Redesigning an antibody Fv against a Streptomyces transposase DDE domain-containing protein

The target was a transposase DDE domain-containing protein from Streptomyces, and the sequence used may be just one domain of it. The site was a mostly helical surface, with several basic side chains set among small and hydrophobic ones.

Target sequence: MSATTAELNAAATRVYATYMDHLGACTPCQQMDHCPKGTRLRLSWKRAQGAAIRARLNRRGGAPCGT

Starting Fv: VH: EVQLVESGGGLVQPGGSLRLSCAASGFTFSGYFMNWVRQAPGKGLEWVGEIMSKEFFYTTHYAESVKGRFTISRDDSKNSLYLQMNSLKTEDTAVYYCARNDHIRSPSGFYSFGLDPWGQGTTVTVSS VL: DIVMTQTPLSLSVTPGQPASISCKSSQSFVRSNRRTLFNWVLQKPGQSPQRLIYEVSNRASGVPDRFSGSGSGTDFTLKISRVEAEDVGVYYCMQDLEDATFGQGTKLEIK

Structure prediction before any mutation:
């Protein structure tokens, strides 16, 4: 049972908010010289975005990406 | 009451493996990042690693001293955190603590209250 | 890579006298409309670590008001206005802006 597109969008929003909160406290990350935690948060955000996009495409009948 | 209880410590030879567990209760475990911190005999606190929550894809990061040998995992359905330790060295001898990253997300920001709670610790001794 | 440097590493204090512990970080913390992720942790003899002070100056539940924290930027201070026997232990400063990093610890003893 896969998460719905709405659930994935909500998760991506929460991950983005967490990343943005970190940027507010971390000067190197604000300047794109991401600290190790900032790097992980940014990666998590991009992965969450990708998951939501893929679920939308599958709902419209698009072929699943790769294996 | 928010509580963390470690287990699985013991005596092991260099090169051996050991798996530690941390049982959580009194809070929504799945929503929190979790940490392992260790303390060698007579020494200070040393961060070992962190695992993020499911929404962050269980992303992990480790101290350089353990990278490649230790693996942090969690089972949210069992409210449990784990530390798999492989290729153990005498330098890994320590009391191991699990600790919750005590944070709250809100529309106005992210609040962190440090590491709270800490468990009671479990002792790992790596010795010939 | 945030490094936390404590001074002194050891204190011996007559009961009833004040104590002060300094911690310097290698990286400045943003304070104004953002949170300062700096904490103090106490480990009493034979016990696990416990949160003492969070976000620079907020006492954790059950911490007496003789403990106070202050500081900004790279410099932070823990003060005990009147040391008591129950205050013995090792005090660690800690940041959690990145992955948790601890100072070396300051051992407080009663003389």
């Amino acid at each position: 049972m896969s998460a719905t597109t709405a659930e994935l969008n909500a998760a991506a929003t929460r991950v983005y908010a967490t990343y943005m909160d970190h940027l507010g406290a971390c000067t190197p990350c604000q300047q794109m010289d991401h600290c190790p935690k900032g790097t992980r948060l940014r990666l998590s955000w991009k992965r969450a975005q990708g998951a939501a996009i893929r679920a939308r495409l599958n709902r419209r009948g698009g072929a699943p990406c790769g294996t | 009451e928010v509580q963390l209880v470690e287990s699985g410590g013991g005596l092991v030879q260099p090169g051996g493996s050991l798996r530690l567990s941390c049982a959580a209760s009194g809070f929504t475990f799945s929503g929190y990042f979790m940490n392992w911190v260790r303390q060698a005999p007579g020494k200070g606190l040393e961060w070992v690693g962190e695992i993020m929550s499911k929404e962050f894809f269980y992303t992990t990061h480790y101290a350089e001293s353990v990278k490649g040998r230790f693996t942090i995992s969690r089972d949210d359905s069992k409210n449990s955190l784990y530390l798999q330790m492989n290729s153990l060295k005498t330098e890994d001898t320590a009391v191991y603590y699990c600790a919750r990253n005590d944070h709250i997300r809100s529309p106005s920001g992210f609040y962190s209250f440090g590491l709270d709670p800490w468990g009671q610790g479990t002792t790992v001794t790596v010795s010939s | 890579d945030i490094v936390m440097t404590q001074t002194p590493l050891s204190l011996s204090v007559t009961p009833g006298q004040p104590a002060s512990i300094s911690c310097k970080s290698s990286q400045s913390f943003v304070r104004s409309n953002r949170r300062t992720l700096f904490n103090w942790v106490l480990q009493k003899p034979g016990q696990s670590p416990q949160r003492l002070i969070y976000e620079v100056s907020n006492r954790a539940s059950g911490v007496p008001d003789r403990f106070s924290g202050s500081g900004s930027g790279t410099d932070f201070t823990l003060k005990i206005s009147r040391v008591e026997a129950e205050d013995v232990g090792v005090y660690y400063c800690m940041q959690d802006l990145e992955d948790a990093t601890f100072g070396q610890g300051t051992k407080l003893e009663i003389k």

All the structures and binding outcomes here were computed, and none was measured. Binder residues carry H: for the heavy chain or L: for the light, while target residues have no prefix. Numbering runs sequentially along each chain rather than following an antibody scheme.

At the start, CDR-H2 lay across the helices bearing R14 and R40, while CDR-L3 reached from A25 over to R40. This design was the first running best.

The first step made Q to L at position L:27 and R to L at position L:34. The glutamine had rested against P28, while the arginine had no regular partner. The predicted effect was to weaken binding, and the pair was dropped. The variant could not be placed reliably on the target, so its contacts offered no explanation.

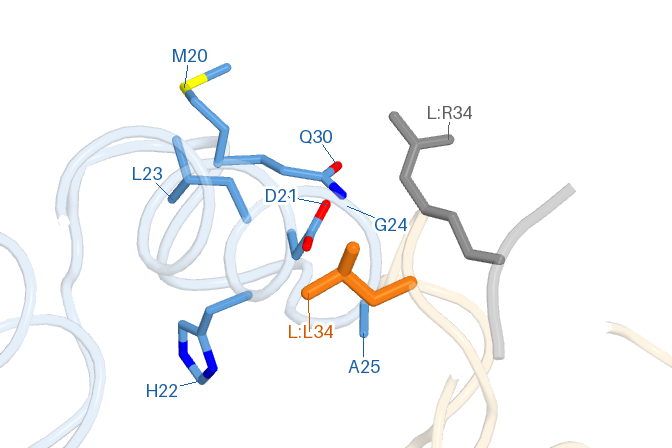
R to L at position L:34, overlaid on the earlier pose near D21, G24 and A25, with the old side chain gray, the new one orange and target residues blue. Here and below, any dashes link polar atoms that lie close in one sampled model; the description keeps to bonds found in a majority of the models.

Next came E to G at position L:98, where the glutamate had packed against C35. The variant was predicted to associate more readily and became the running best. Glycine only grazed K37, so the gain probably came from removing a long side chain that fitted this spot poorly.

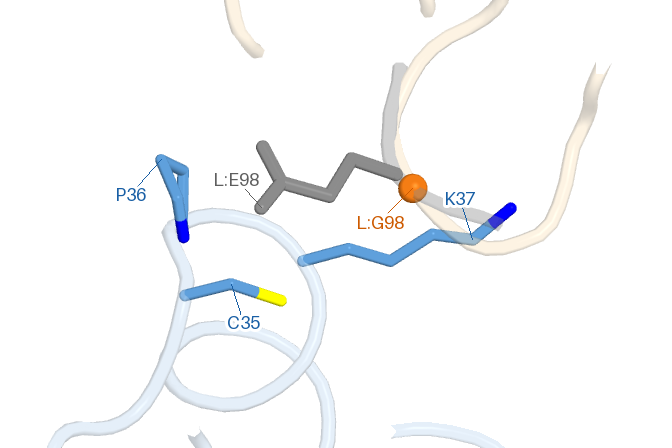
E to G at position L:98, beside target C35, P36 and K37.

The third step paired Y to F at position H:111 with L to Y at position L:37. The old tyrosine had brushed D21, and the leucine had made no lasting contact. So edited, the binder was expected to bind more strongly, and both substitutions were kept. H:F111 had no regular partner, but L:Y37 hydrogen-bonded to D21 and packed on A25. Its reach and hydroxyl offered a plausible explanation, though the two changes were not separated.

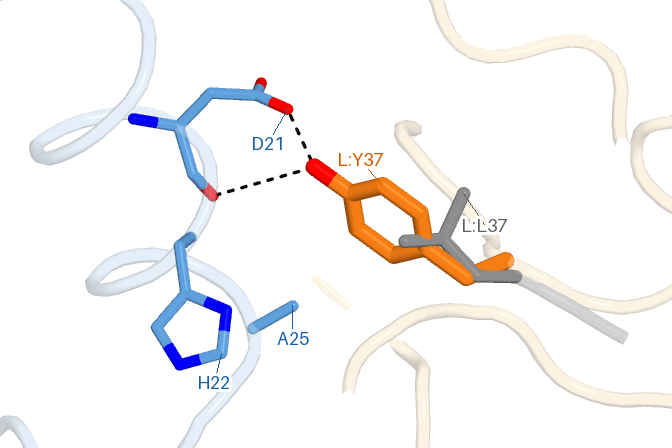
L to Y at position L:37, with target D21, H22 and A25.

Step four combined F to N at position H:57, R to N at position H:105 and G to E at position L:98. The phenylalanine had covered S44, R47 and A48, the arginine had lain against the like-charged R14, and the glycine had grazed K37. Grafting these on greatly loosened the modelled grip, and they were discarded. No dependable pose emerged. Lost aromatic packing and the returning glutamate may have outweighed any relief of charge repulsion.

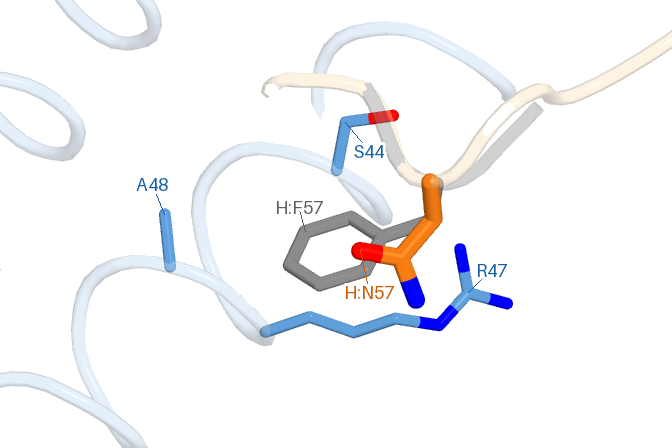
F to N at position H:57, with target S44, R47 and A48.

Step five was R to E at position L:31, whose arginine had packed on G24 and A25. The binder was now predicted to bind far less readily, so the arginine stayed. There was no trustworthy pose to inspect, but a new carboxylate in the neighbourhood of D21 may have been repelled.

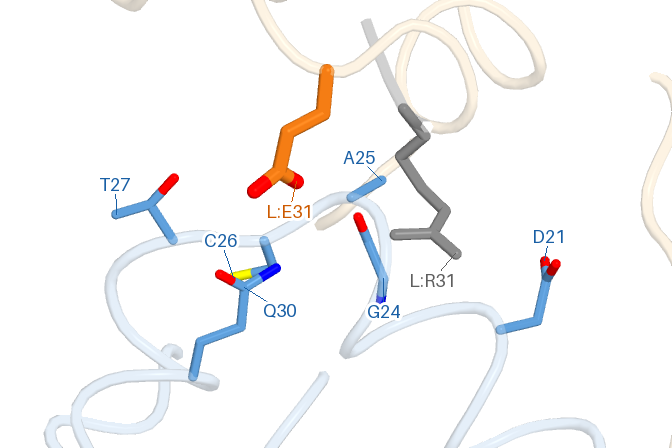
R to E at position L:31, laid onto the earlier pose near target D21, G24 and A25.

Step six made E to D at position H:55 and F to R at position H:56. The glutamate had touched A11 and formed a salt bridge with R14. The phenylalanine had sat among V15, T18, L41 and S44, with a backbone hydrogen bond to S44. The computed effect was to weaken binding sharply, and neither was kept. The pose was uncertain, but a shorter acid might struggle to reach R14, and arginine would bring charge into a largely nonpolar patch.

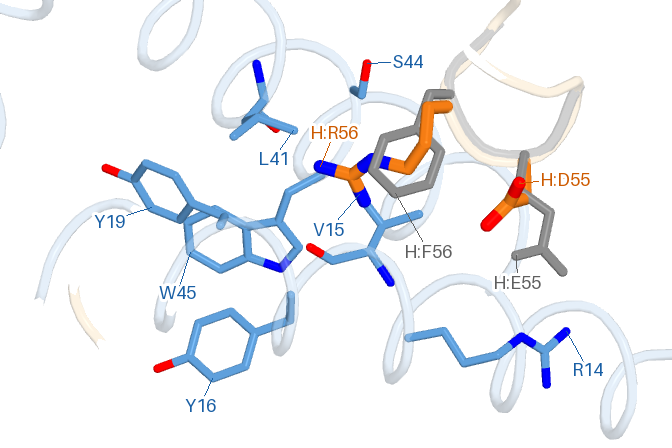
E to D at position H:55 and F to R at position H:56, overlaid on the earlier pose near target R14, V15, L41 and S44.

Step seven tried F to Y at position H:56, in that same patch, with E to Q at position H:50, whose carboxylate had bridged K37 and R40. This variant was predicted to associate far less readily than the running best and was set aside. It found no convincing pose. Glutamine cannot form those salt bridges, and the added hydroxyl may have been hard to bury, so either could have been responsible.

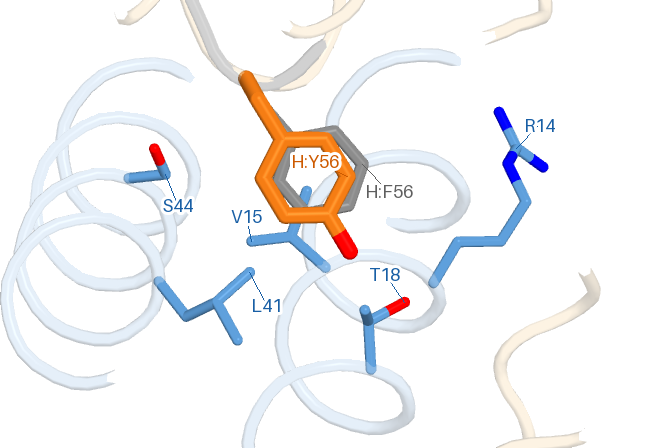
F to Y at position H:56, laid onto the earlier pose among target V15, T18, L41 and S44.

Step eight brought T to W at position H:59, S to I at position H:112 and G to D at position L:98. The threonine had skimmed R40, S44 and R47, the serine had no consistent contact, and the glycine had just reached K37. With these substitutions the binder was expected to bind more strongly, and all three were carried forward. H:W59 packed on R40 and L43 and hydrogen-bonded to S44, while H:I112 brushed K37. L:D98 packed on C35 and hydrogen-bonded to the K37 backbone. Elsewhere, H:F111 settled against A17 and L:R35 against D21. The broad indole probably filled space that threonine left open, and aspartate may have fitted where the longer glutamate had not, but the credit could not be divided.

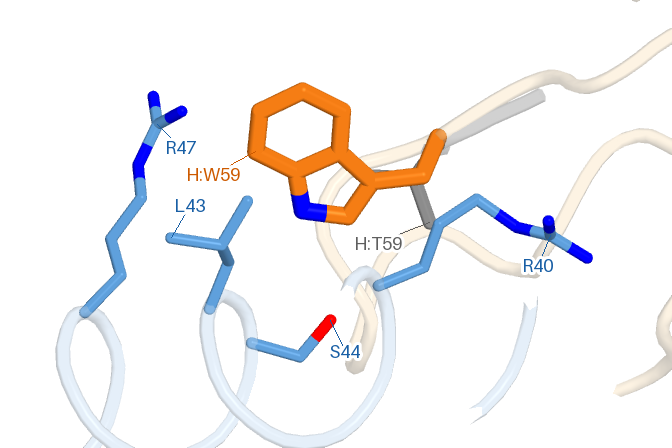
T to W at position H:59, with target R40, L43, S44 and R47.

Step nine made Y to H at position L:37 and D to Y at position L:99. The old tyrosine had engaged D21 and A25, and the aspartate had formed a salt bridge with R40. Adding these left the predicted grip about unchanged, and the running best stood. L:H37 kept the hydrogen bond to D21, and L:Y99 packed on P36, K37 and R40. R40 lost its contacts with H:E50 and H:M52 but gained hydrogen bonds with H:H61 and the H:T60 backbone. The new interactions apparently made up for the lost ones.

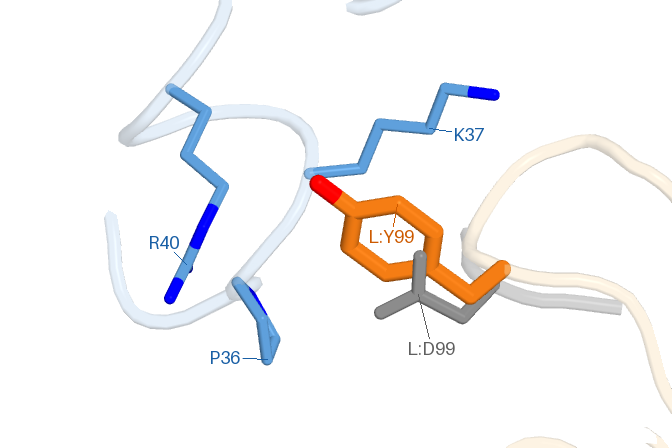
D to Y at position L:99, with target P36, K37 and R40.

Step ten changed that same partner of R40 alone, with D to S at position L:99. The binder now bound far less readily in the prediction, so the aspartate remained. Serine made no stable contact. Unlike tyrosine, it seemed to give up the salt bridge with no packing in return.

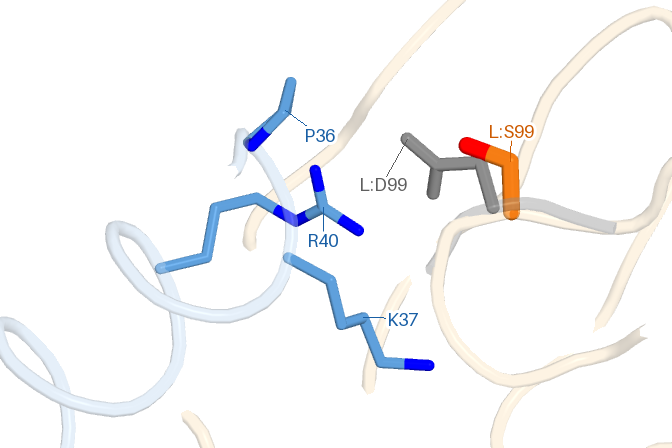
D to S at position L:99, beside target P36, K37 and R40.

Step eleven joined V to L at position L:30 with Y to D at position L:37. The valine had grazed A25, and the tyrosine had held both D21 and A25. The predicted effect was to weaken binding greatly, and both were dropped. L:L30 only skimmed G24 and A25, L:D37 had no regular partner, and the packing of H:F111 on A17 and L:R35 on D21 disappeared. A short acid was probably a poor neighbour for D21.

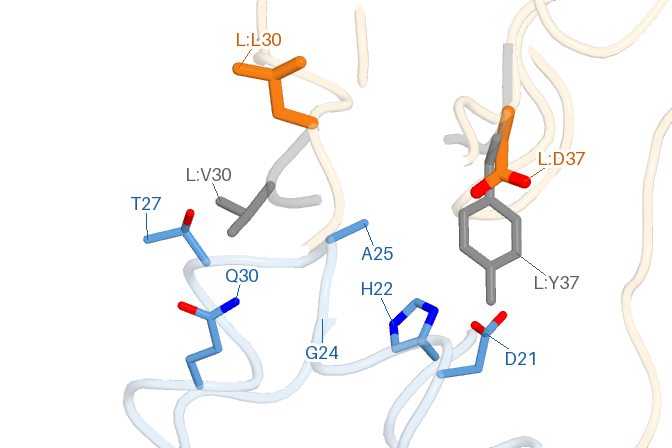
V to L at position L:30 and Y to D at position L:37, near target D21, G24 and A25.

Step twelve made F to G at position H:110, which had a backbone hydrogen bond to T18, and Y to L at position L:37, again replacing the partner of D21 and A25. The variant was computed to associate much less readily and was not kept. Glycine merely brushed D21, and leucine made no sustained contact. H:R105 left R14, while H:F33 met L41 and L:D98 met P36. This suggested that the interface had shifted on losing two hydrogen bonds, perhaps helped by a more flexible CDR-H3.

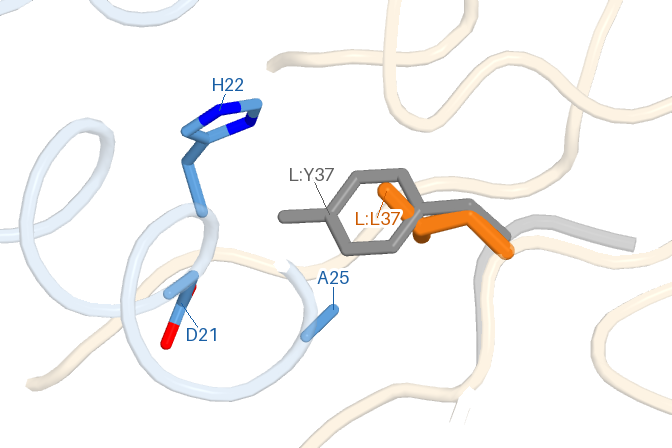
Y to L at position L:37, with target D21, H22 and A25.

Step thirteen combined W to T at position H:59, Y to F at position L:37 and D to N at position L:99. The tryptophan had engaged R40, L43 and S44, the tyrosine D21 and A25, and the aspartate R40. So altered, the binder was expected to bind less strongly, and the running best stayed. Threonine made only glancing contacts, phenylalanine packed on D21 and A25 without the hydrogen bond, and asparagine lost R40. Any of these losses could have contributed.

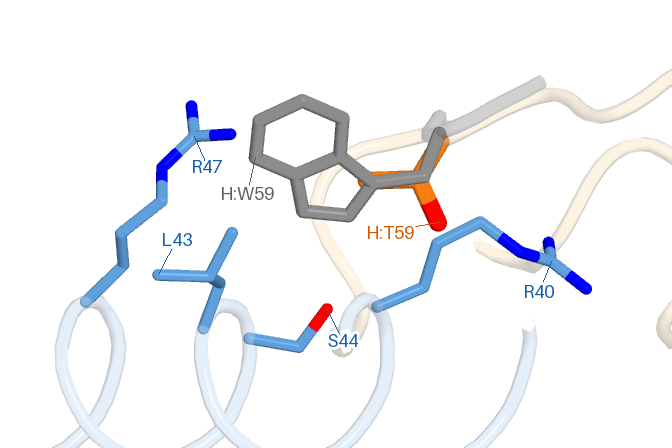
W to T at position H:59, with target R40, L43, S44 and R47.

Step fourteen made F to P at position H:56, D to G at position L:98 and D to N at position L:99. The phenylalanine had occupied the patch around V15 and L41, L:D98 had held C35 and K37, and L:D99 had paired with R40. Grafting these on loosened the predicted grip severely, and none was retained. No reliable pose was found. Proline would remove the aromatic ring and might distort CDR-H2, just as CDR-L3 lost two acids.

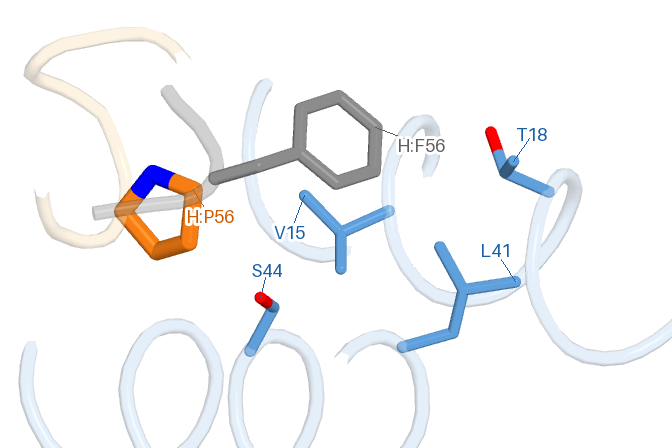
F to P at position H:56, overlaid on the earlier pose among target V15, T18, L41 and S44.

Step fifteen brought F to S at position H:33, R to L at position L:35 and D to N at position L:98. The phenylalanine had grazed K37, the arginine had packed and formed a salt bridge with D21, and the aspartate had held C35 and the K37 backbone. The binder was now predicted to bind less readily, and the set was dropped. L:N98 preserved the aspartate's contacts, but H:S33 and L:L35 had no regular partners. H:F110 gained packing on T18, while H:M52 lost K37 and H:F111 lost A17. The missing salt bridge to D21 was a likely contributor, though it was not tested alone.

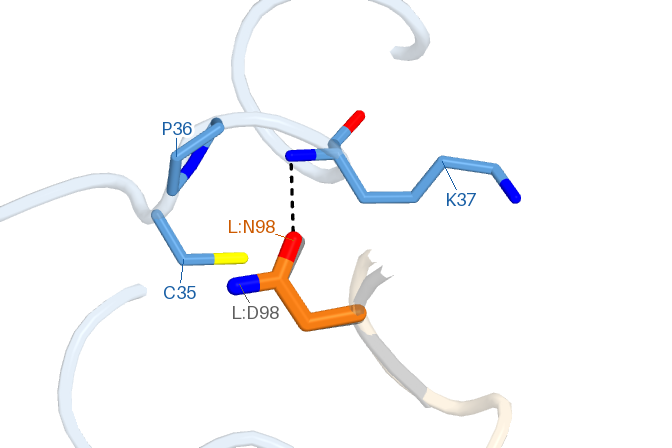
D to N at position L:98, beside target C35, P36 and K37.

The best design overall was the one from step eight, which differed from the start by H:W59, H:F111, H:I112, L:Y37 and L:D98. It was predicted to bind far better than the starting Fv, and its interface was modelled with confidence.

Final Fv: VH: EVQLVESGGGLVQPGGSLRLSCAASGFTFSGYFMNWVRQAPGKGLEWVGEIMSKEFFYWTHYAESVKGRFTISRDDSKNSLYLQMNSLKTEDTAVYYCARNDHIRSPSGFFIFGLDPWGQGTTVTVSS VL: DIVMTQTPLSLSVTPGQPASISCKSSQSFVRSNRRTYFNWVLQKPGQSPQRLIYEVSNRASGVPDRFSGSGSGTDFTLKISRVEAEDVGVYYCMQDLDDATFGQGTKLEIK

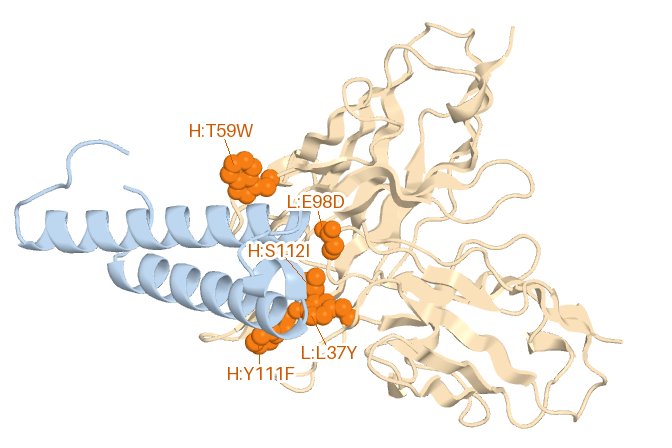
The whole final complex, with the target pale blue, the binder pale orange and the side chains that differ from the start as orange spheres.

For this target, the predictions favored aromatic side chains from CDR-H2 against the helices: H:F56 by V15 and L41, H:F57 over R47 and A48, and H:W59 along R40, L43 and S44. They favored acids facing the basic residues, with H:E50 at K37 and R40, H:E55 at R14 and L:D99 at R40, although tyrosine at L:99 was tolerated alongside histidine at L:37. A short polar side chain at L:98 suited the K37 backbone. Around D21 they favored hydrogen-bond donors and positive charge, as in L:Y37 and L:R35, with H:F110 and H:F111 nearby on T18 and A17.

The clearest things to avoid, each tested alone, were glutamate at L:31, glutamate at L:98 and serine at L:99. With less certainty, because the changes came in groups, the predictions also disfavored replacing H:F56, stripping the aromatic rings from H:57, H:59 or H:110, neutralizing H:E50, and leaving L:37 unable to donate a hydrogen bond to D21.